Interviewer: What chemical problem does this site on the DUF2007 domain-containing protein from Halovibrio pose?

Designer: It mixes prolines and a phenylalanine with charged side chains and exposed backbone. A binder must cover the nonpolar parts while giving partners to the polar groups it shields from water.

Interviewer: The target sequence is: MTQVVSATYNSTMQAVNAYDELISMDFPREKVFFDKDANVVKVIVPDPGQREAQEMLNRHEPVDVQITPYEE

The starting minibinder, of 81 residues, is: SVKERFVSVLEKAGFSGKEAEEAYQQLLNASDEEFREIGLKLYDEVADKLENDDSLSEEEKDKLFVAFMKAAREIKRLRNQ

Co-folded model of the target and the binder:
């Protein structure tokens, strides 16, 4: 099942750094989203990739991480 | 070798040896834009094959997807030499 892992950060700099790490680890740009106004980074990942995505997002000290089903 | 690791991972995920070798060569020889496009396609195909493979445990699926991502990164680094 494909999921969205969403992390919220205290600062835009933390969110940018998390986004940049996902891109550098070759997550497709079409699967990674950055909401600058909310300081939220999201990644669309299948179940097999979920733990890796969470670890990457957590390196940047998010205030909240949510996992929701991808519904599109 | 990078080729052998990538091909092995794709075969374990359900690609034929021919498909895996062709994917390797396509990624290695691609322009930067083509690499991104092929990589996106493989991201979705590998995920689909793993999720549909009843013979693999959840742990095996996790390891293979991570191994696929790592091997694709290794190919990207070879291209930049």
């Amino acid at each position: 099942m494909t999921q969205v892992v969403s992390a919220t950060y205290n600062s835009t700099m933390q969110a940018v750094n998390a986004y940049d790490e996902l891109i550098s680890m070759d997550f497709p740009r079409e699967k990674v989203f950055f909401d600058k106004d909310a300081n939220v980074v999201k990644v669309i990942v299948p179940d097999p990739g979920q733990r890796e995505a969470q670890e990457m997002l957590n390196r940047h000290e998010p205030v909240d991480v949510q996992i929701t089903p991808y519904e599109e | 070798s990078v080729k052998e690791r990538f091909v092995s991972v794709l075969e374990k995920a359900g690609f034929s040896g021919k498909e895996a070798e062709e994917a390797y060569q396509q990624l290695l020889n691609a322009s930067d834009e083509e690499f991104r496009e092929i990589g996106l396609k493989l991201y979705d195909e590998v995920a689909d094959k793993l999720e549909n493979d009843d013979s693999l445990s959840e742990e095996e699926k996790d390891k293979l997807f991570v191994a696929f991502m790592k091997a694709a990164r290794e190919i990207k680094r070879l291209r930049n030499q």

What are the comparisons based on?

Designer: All structures and binding changes here are computed predictions, not measurements. Each trial is compared with the reference, the best design so far.

Interviewer: Binder Leu40 lies against target Pro28, Glu30 and Lys31, and binder Lys61 against target Pro48. What is the impact of Leu40Lys/Lys61Arg?

Designer: Predicted binding strength falls sharply, and no reliable bound arrangement emerges. A positive charge near target Lys31 may be unwelcome, but the two replacements cannot be judged separately.

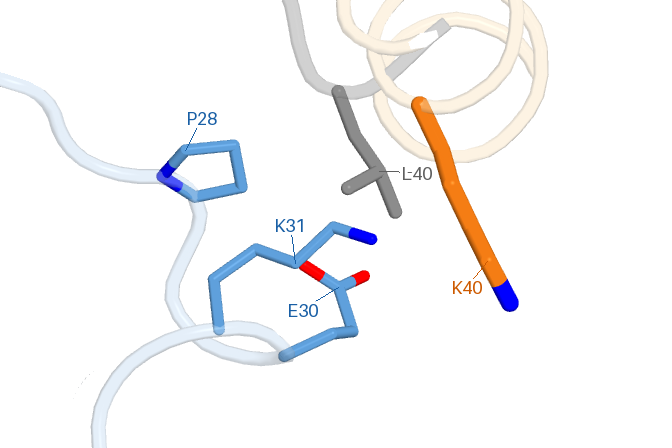
Leu40Lys, with the old side chain in gray, the new in orange, and target Pro28, Glu30 and Lys31 in blue. These views use one predicted model apiece and draw its polar contacts as dashes; some don't hold up in repeat predictions, and the text doesn't count them.

Interviewer: Binder Glu51 touches target Met1 and Pro48 and hydrogen-bonds to the backbone of Met1 and Asp47, close to Asp47's negative charge. Binder Phe65 covers target Pro46, Pro48 and Gly49. How would you characterise Glu51Thr/Phe65Trp?

Designer: Very favourable: modelled binding improves greatly, and this becomes the reference. Thr51 only grazes target Met1 and Pro46, Trp65 covers the same patch as before, and binder Tyr43 loses contact with Pro46. Relief of charge repulsion, a broader ring, or both could be responsible.

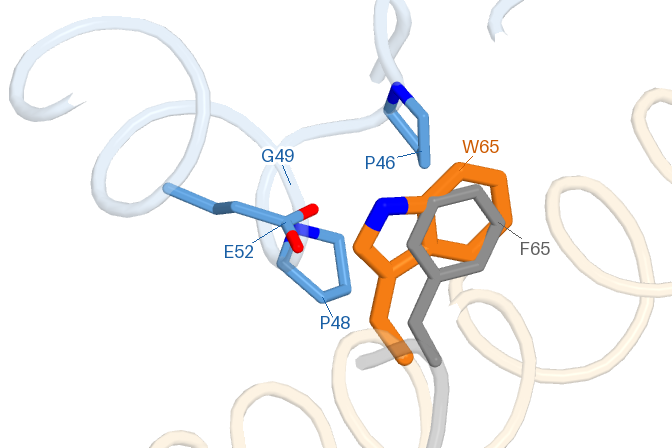
Phe65Trp beside target Pro46, Pro48, Gly49 and Glu52.

Interviewer: Does Leu40Ser, replacing the leucine against target Pro28, Glu30 and Lys31, make a better binder?

Designer: No, a worse one is predicted. Serine keeps the Pro28 contact and hydrogen-bonds to Glu30, but no longer reaches Lys31, and binder Arg36 loses its salt bridge to Glu30. The new bond apparently cannot repay those losses.

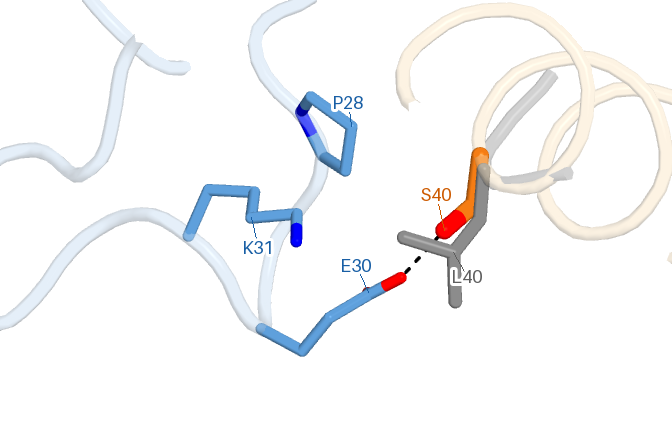
Leu40Ser beside target Pro28, Glu30 and Lys31.

Interviewer: Imagine changing only that same leucine, this time by Leu40Ile. How would affinity compare?

Designer: Expected affinity is lower than the reference's. Isoleucine meets target Pro28 and Glu30 but misses Lys31. It is just as nonpolar but branches nearer the backbone, which suggests that shape matters here.

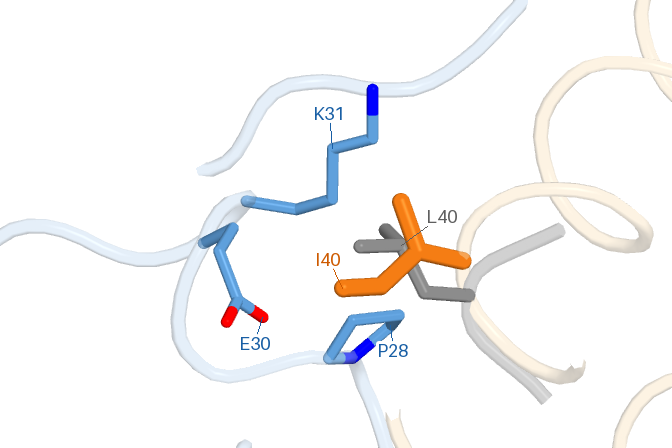
Leu40Ile beside target Pro28, Glu30 and Lys31.

Interviewer: Binder Arg36 pairs with target Glu30, near the like-charged Arg29. Binder Tyr43 rests on target Phe27, Pro28 and Lys31 and hydrogen-bonds to the Ile44 backbone. Is binding gained or reduced with Arg36Asn/Tyr43Leu?

Designer: Greatly reduced in the prediction, with no dependable placement of the binder. Asparagine lacks the charge and leucine lacks the ring and hydroxyl, so either could contribute.

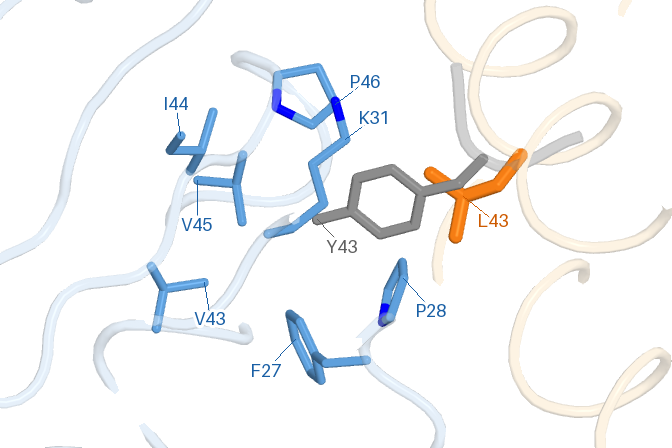
Tyr43Leu among target residues including Phe27, Pro28, Lys31 and Ile44.

Interviewer: What does Arg36Tyr alone do, replacing that partner of target Glu30?

Designer: Computed binding strength decreases. Tyrosine merely brushes target Arg29. Losing the salt bridge probably costs more than is gained by removing a positive charge beside Arg29.

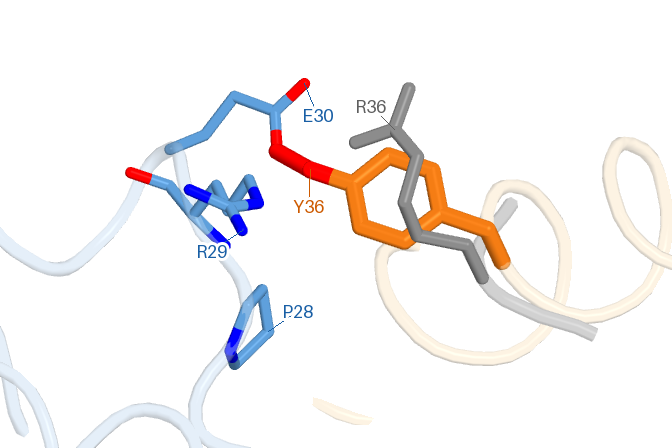
Arg36Tyr beside target Pro28, Arg29 and Glu30.

Interviewer: Binder Val66, on helix 4, touches target Glu52. Characterise the effect of Val66Leu.

Designer: Unfavourable: predicted binding suffers. Leucine also touches Glu52, so the contacts do not explain the decline.

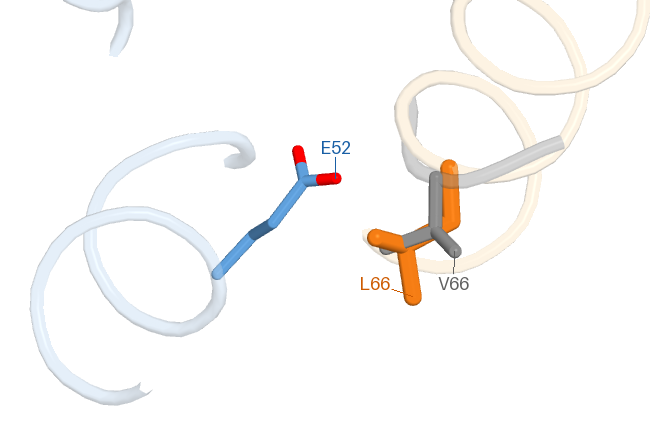
Val66Leu beside target Glu52.

Interviewer: Binder Leu40 still meets target Pro28, Glu30 and Lys31, and binder Lys61 meets target Pro48. Does Leu40Ile/Lys61Leu improve the binder?

Designer: No, it is predicted to bind worse. Leu61 keeps the Pro48 contact, while Ile40 again misses Lys31. Leu40Ile is unfavourable alone and may account for this, leaving the effect of Lys61Leu unclear.

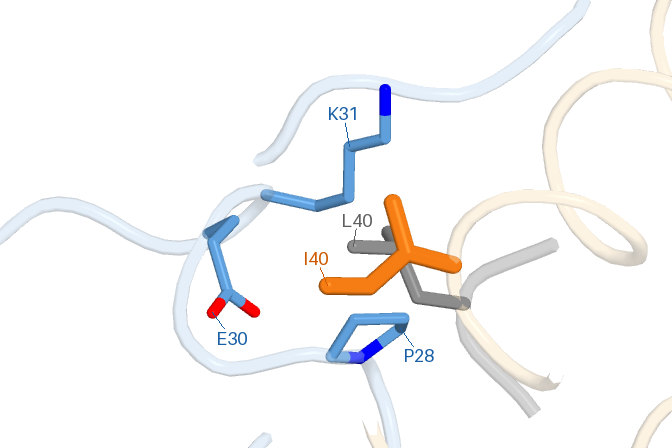
Leu40Ile with target Pro28, Glu30 and Lys31.

Interviewer: Binder Gly39, on helix 3, has no consistent contact with the target. How would a version differing only by Gly39Lys compare?

Designer: It has higher predicted affinity and becomes the reference. Lys39 forms a salt bridge with target Asp26 and a hydrogen bond to its backbone. The long, positive side chain likely helps by reaching an acidic loop residue from a previously unused position.

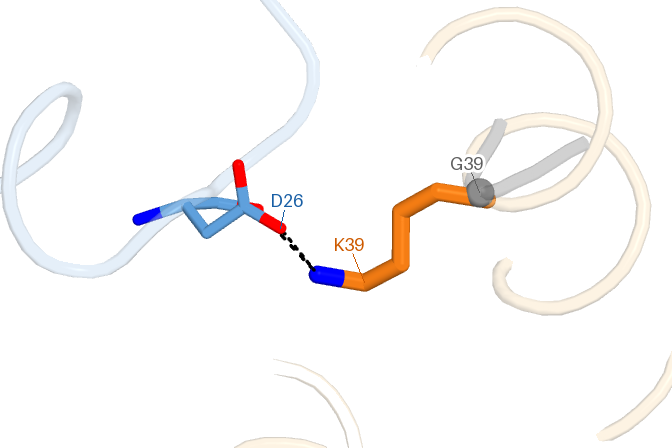
Gly39Lys beside target Asp26.

Interviewer: Binder Tyr43 holds target Phe27, Pro28, Lys31 and the Ile44 backbone, while binder Asp62 now forms a salt bridge with target Arg51. Is binding gained or reduced with Tyr43Val/Asp62Phe?

Designer: Modelled binding is greatly reduced. Val43 makes no lasting contact, and Phe62 lies against target Arg51 and Glu52. Binder Glu59 pairs with Arg51 and binder Trp65 hydrogen-bonds to Glu52, but binder Lys61 leaves target Pro48. Losing the tyrosine is a plausible cause, though this pair does not isolate it.

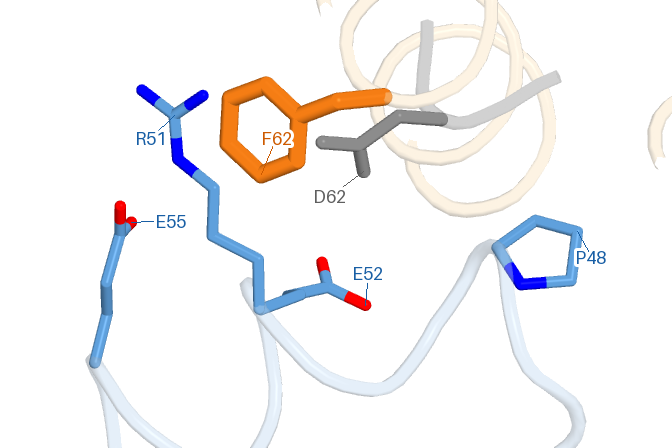
Asp62Phe beside target Pro48, Arg51, Glu52 and Glu55.

Interviewer: Binder Glu37 has no stable partner on the target. Identify the impact of Glu37Lys.

Designer: Predicted binding strength is essentially unaffected, and the reference stays. Lysine finds no partner either, which is probably why reversing the charge matters so little.

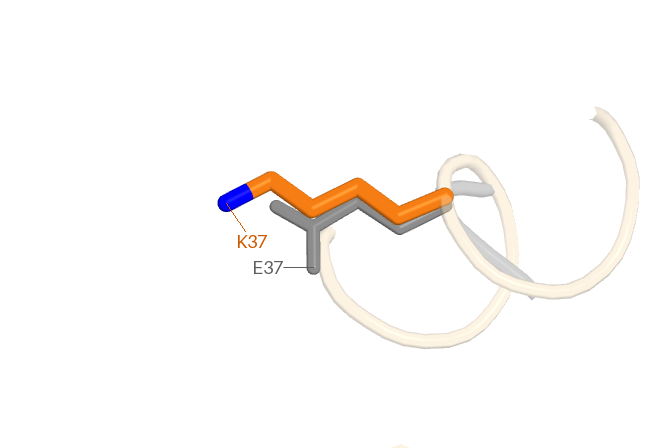
Glu37Lys, with no target residue near enough to draw.

Interviewer: Binder Asp62 pairs with target Arg51, and binder Ala72 makes no regular contact. How would you describe the effect of Asp62Asn/Ala72Ile?

Designer: Favourable: computed binding improves, and both replacements join the reference. Asn62 hydrogen-bonds to the backbone of target Pro48, and Ile72 rests against target Asp26. Binder Lys39 gains packing against target Asp26 and Pro28, and binder Glu59 takes over the pairing with Arg51. Either replacement could help, perhaps through a closer fit.

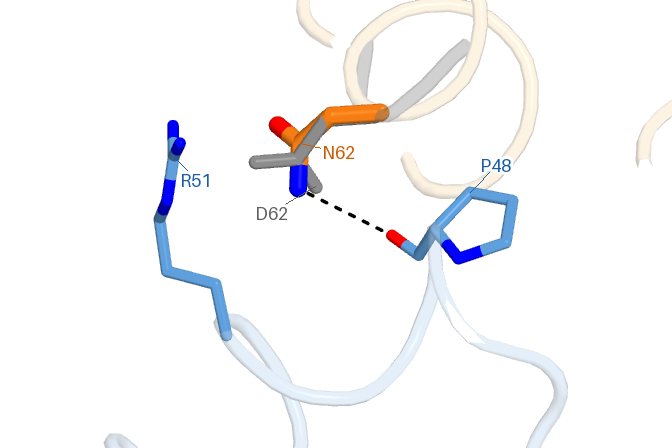
Asp62Asn beside target Pro48 and Arg51.

Interviewer: Binder Ala47 sits against target Pro46, and binder Lys61 against target Pro48. Does Ala47Thr/Lys61Glu make a better binder?

Designer: No, a worse one in the prediction. Both proline contacts persist, while binder Lys76 loses its packing against target Asp26. Extra bulk at 47 or reversed charge at 61 might matter, but the contacts give no clear cause.

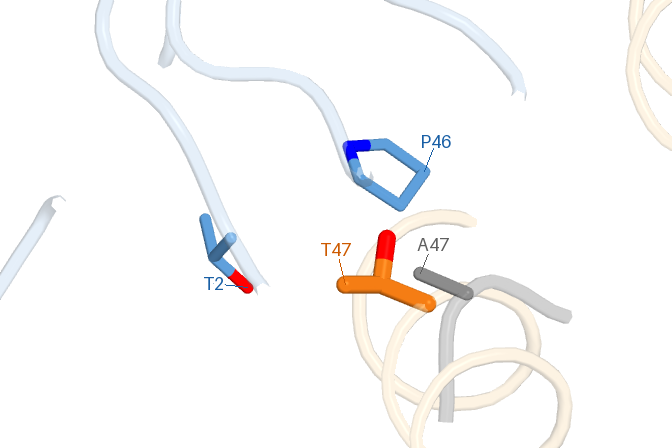
Ala47Thr beside target Thr2 and Pro46.

Interviewer: Binder Arg73 lies along target Met25 and Asp26 and hydrogen-bonds to the Met25 backbone. Imagine Arg73His as the only difference. How would affinity compare?

Designer: Expected affinity is comparable, so the reference keeps arginine. Histidine still touches Met25 and hydrogen-bonds to target Asp26 and the Ser24 backbone. These bonds seem to substitute for the old one.

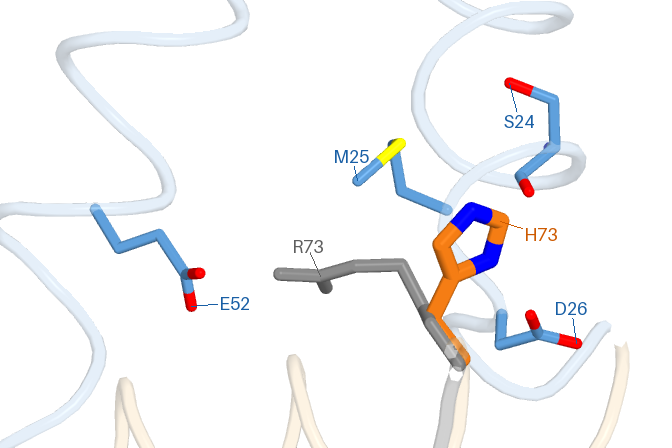
Arg73His beside target Ser24, Met25, Asp26 and Glu52.

Interviewer: Return to binder Tyr43, with its contacts to target Phe27, Pro28, Lys31 and the Ile44 backbone. Is binding gained or reduced with Tyr43Glu alone?

Designer: Predicted binding is severely reduced. Glutamate only skims Pro28. Binder Lys39 also loses Pro28, and binder Leu40 loses target Glu30 and Lys31. The tyrosine probably seats this whole stretch of helix, which a smaller, charged side chain cannot do on a largely nonpolar patch.

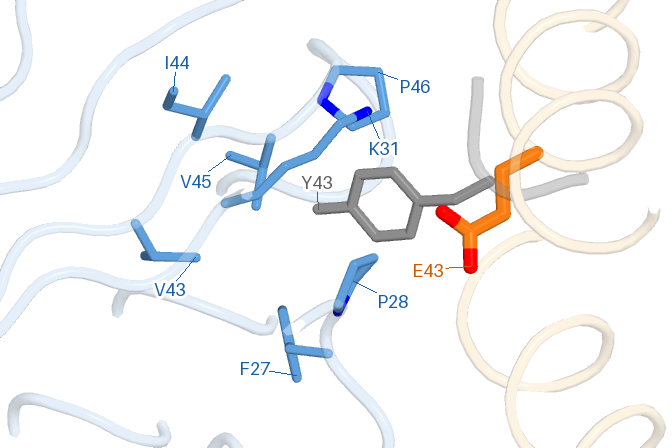
Tyr43Glu among target residues including Phe27, Pro28, Lys31 and Ile44.

Interviewer: What is the impact of Arg73Ile, at the arginine that touches target Met25 and Asp26 and bonds to the Met25 backbone?

Designer: Modelled binding strength decreases. Isoleucine keeps only the packing against Met25. Binder Ile72 loses Asp26, binder Leu50 loses target Pro48, and binder Asn62 trades its hydrogen bond to Pro48 for simple contact. Since histidine is tolerated, position 73 appears to need hydrogen bonding more than arginine itself.

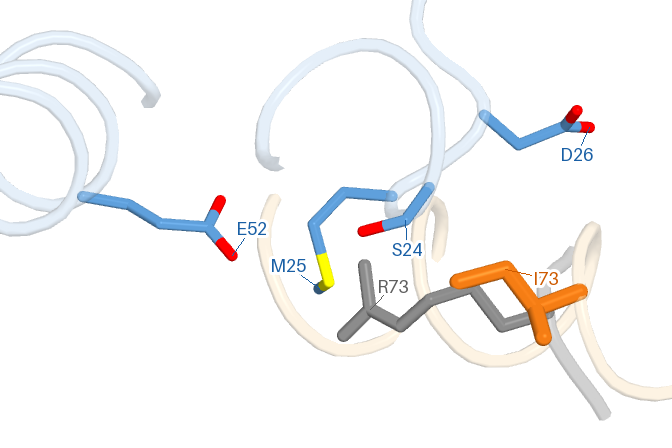
Arg73Ile beside target Ser24, Met25, Asp26 and Glu52.

Interviewer: Which design comes out best overall?

Designer: The one carrying Gly39Lys/Glu51Thr/Asp62Asn/Phe65Trp/Ala72Ile. It is predicted to bind far better than the start, with a confidently modelled interface. Its sequence is: SVKERFVSVLEKAGFSGKEAEEAYQQLLNASDEEFREIKLKLYDEVADKLTNDDSLSEEEKNKLWVAFMKAIREIKRLRNQ

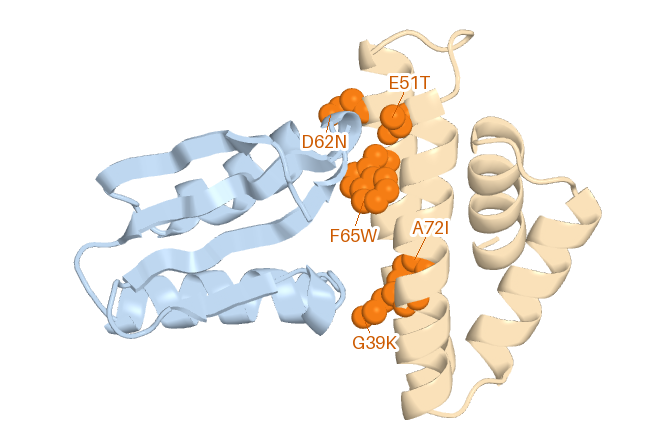
The final complex, with the target in pale blue, the binder in pale orange, and side chains that differ from the start as orange spheres.

Interviewer: What does this target want from a binder?

Designer: On binder helix 3, the predictions favour tyrosine at 43, covering target Phe27 and Pro28 while bonding to the Ile44 backbone, and leucine at 40, reaching target Lys31. They also favour lysine at 39 for target Asp26. Arginine is preferred to tyrosine at 36, although its salt bridge is absent from the final model.

On helix 4, they favour tryptophan at 65 over target Pro46, Pro48 and Gly49, together with a neutral threonine at binder position 51. Asparagine at 62 and isoleucine at 72 are likewise supported only as a pair. Position 73 suits a hydrogen-bonding side chain, either arginine or histidine.

They argue against giving up the tyrosine at 43, putting serine or isoleucine at 40, enlarging Val66 to leucine, or making 73 purely nonpolar. Overall, they favour well-fitted nonpolar side chains over the target's prolines, bordered by polar ones that reach its charges and backbone.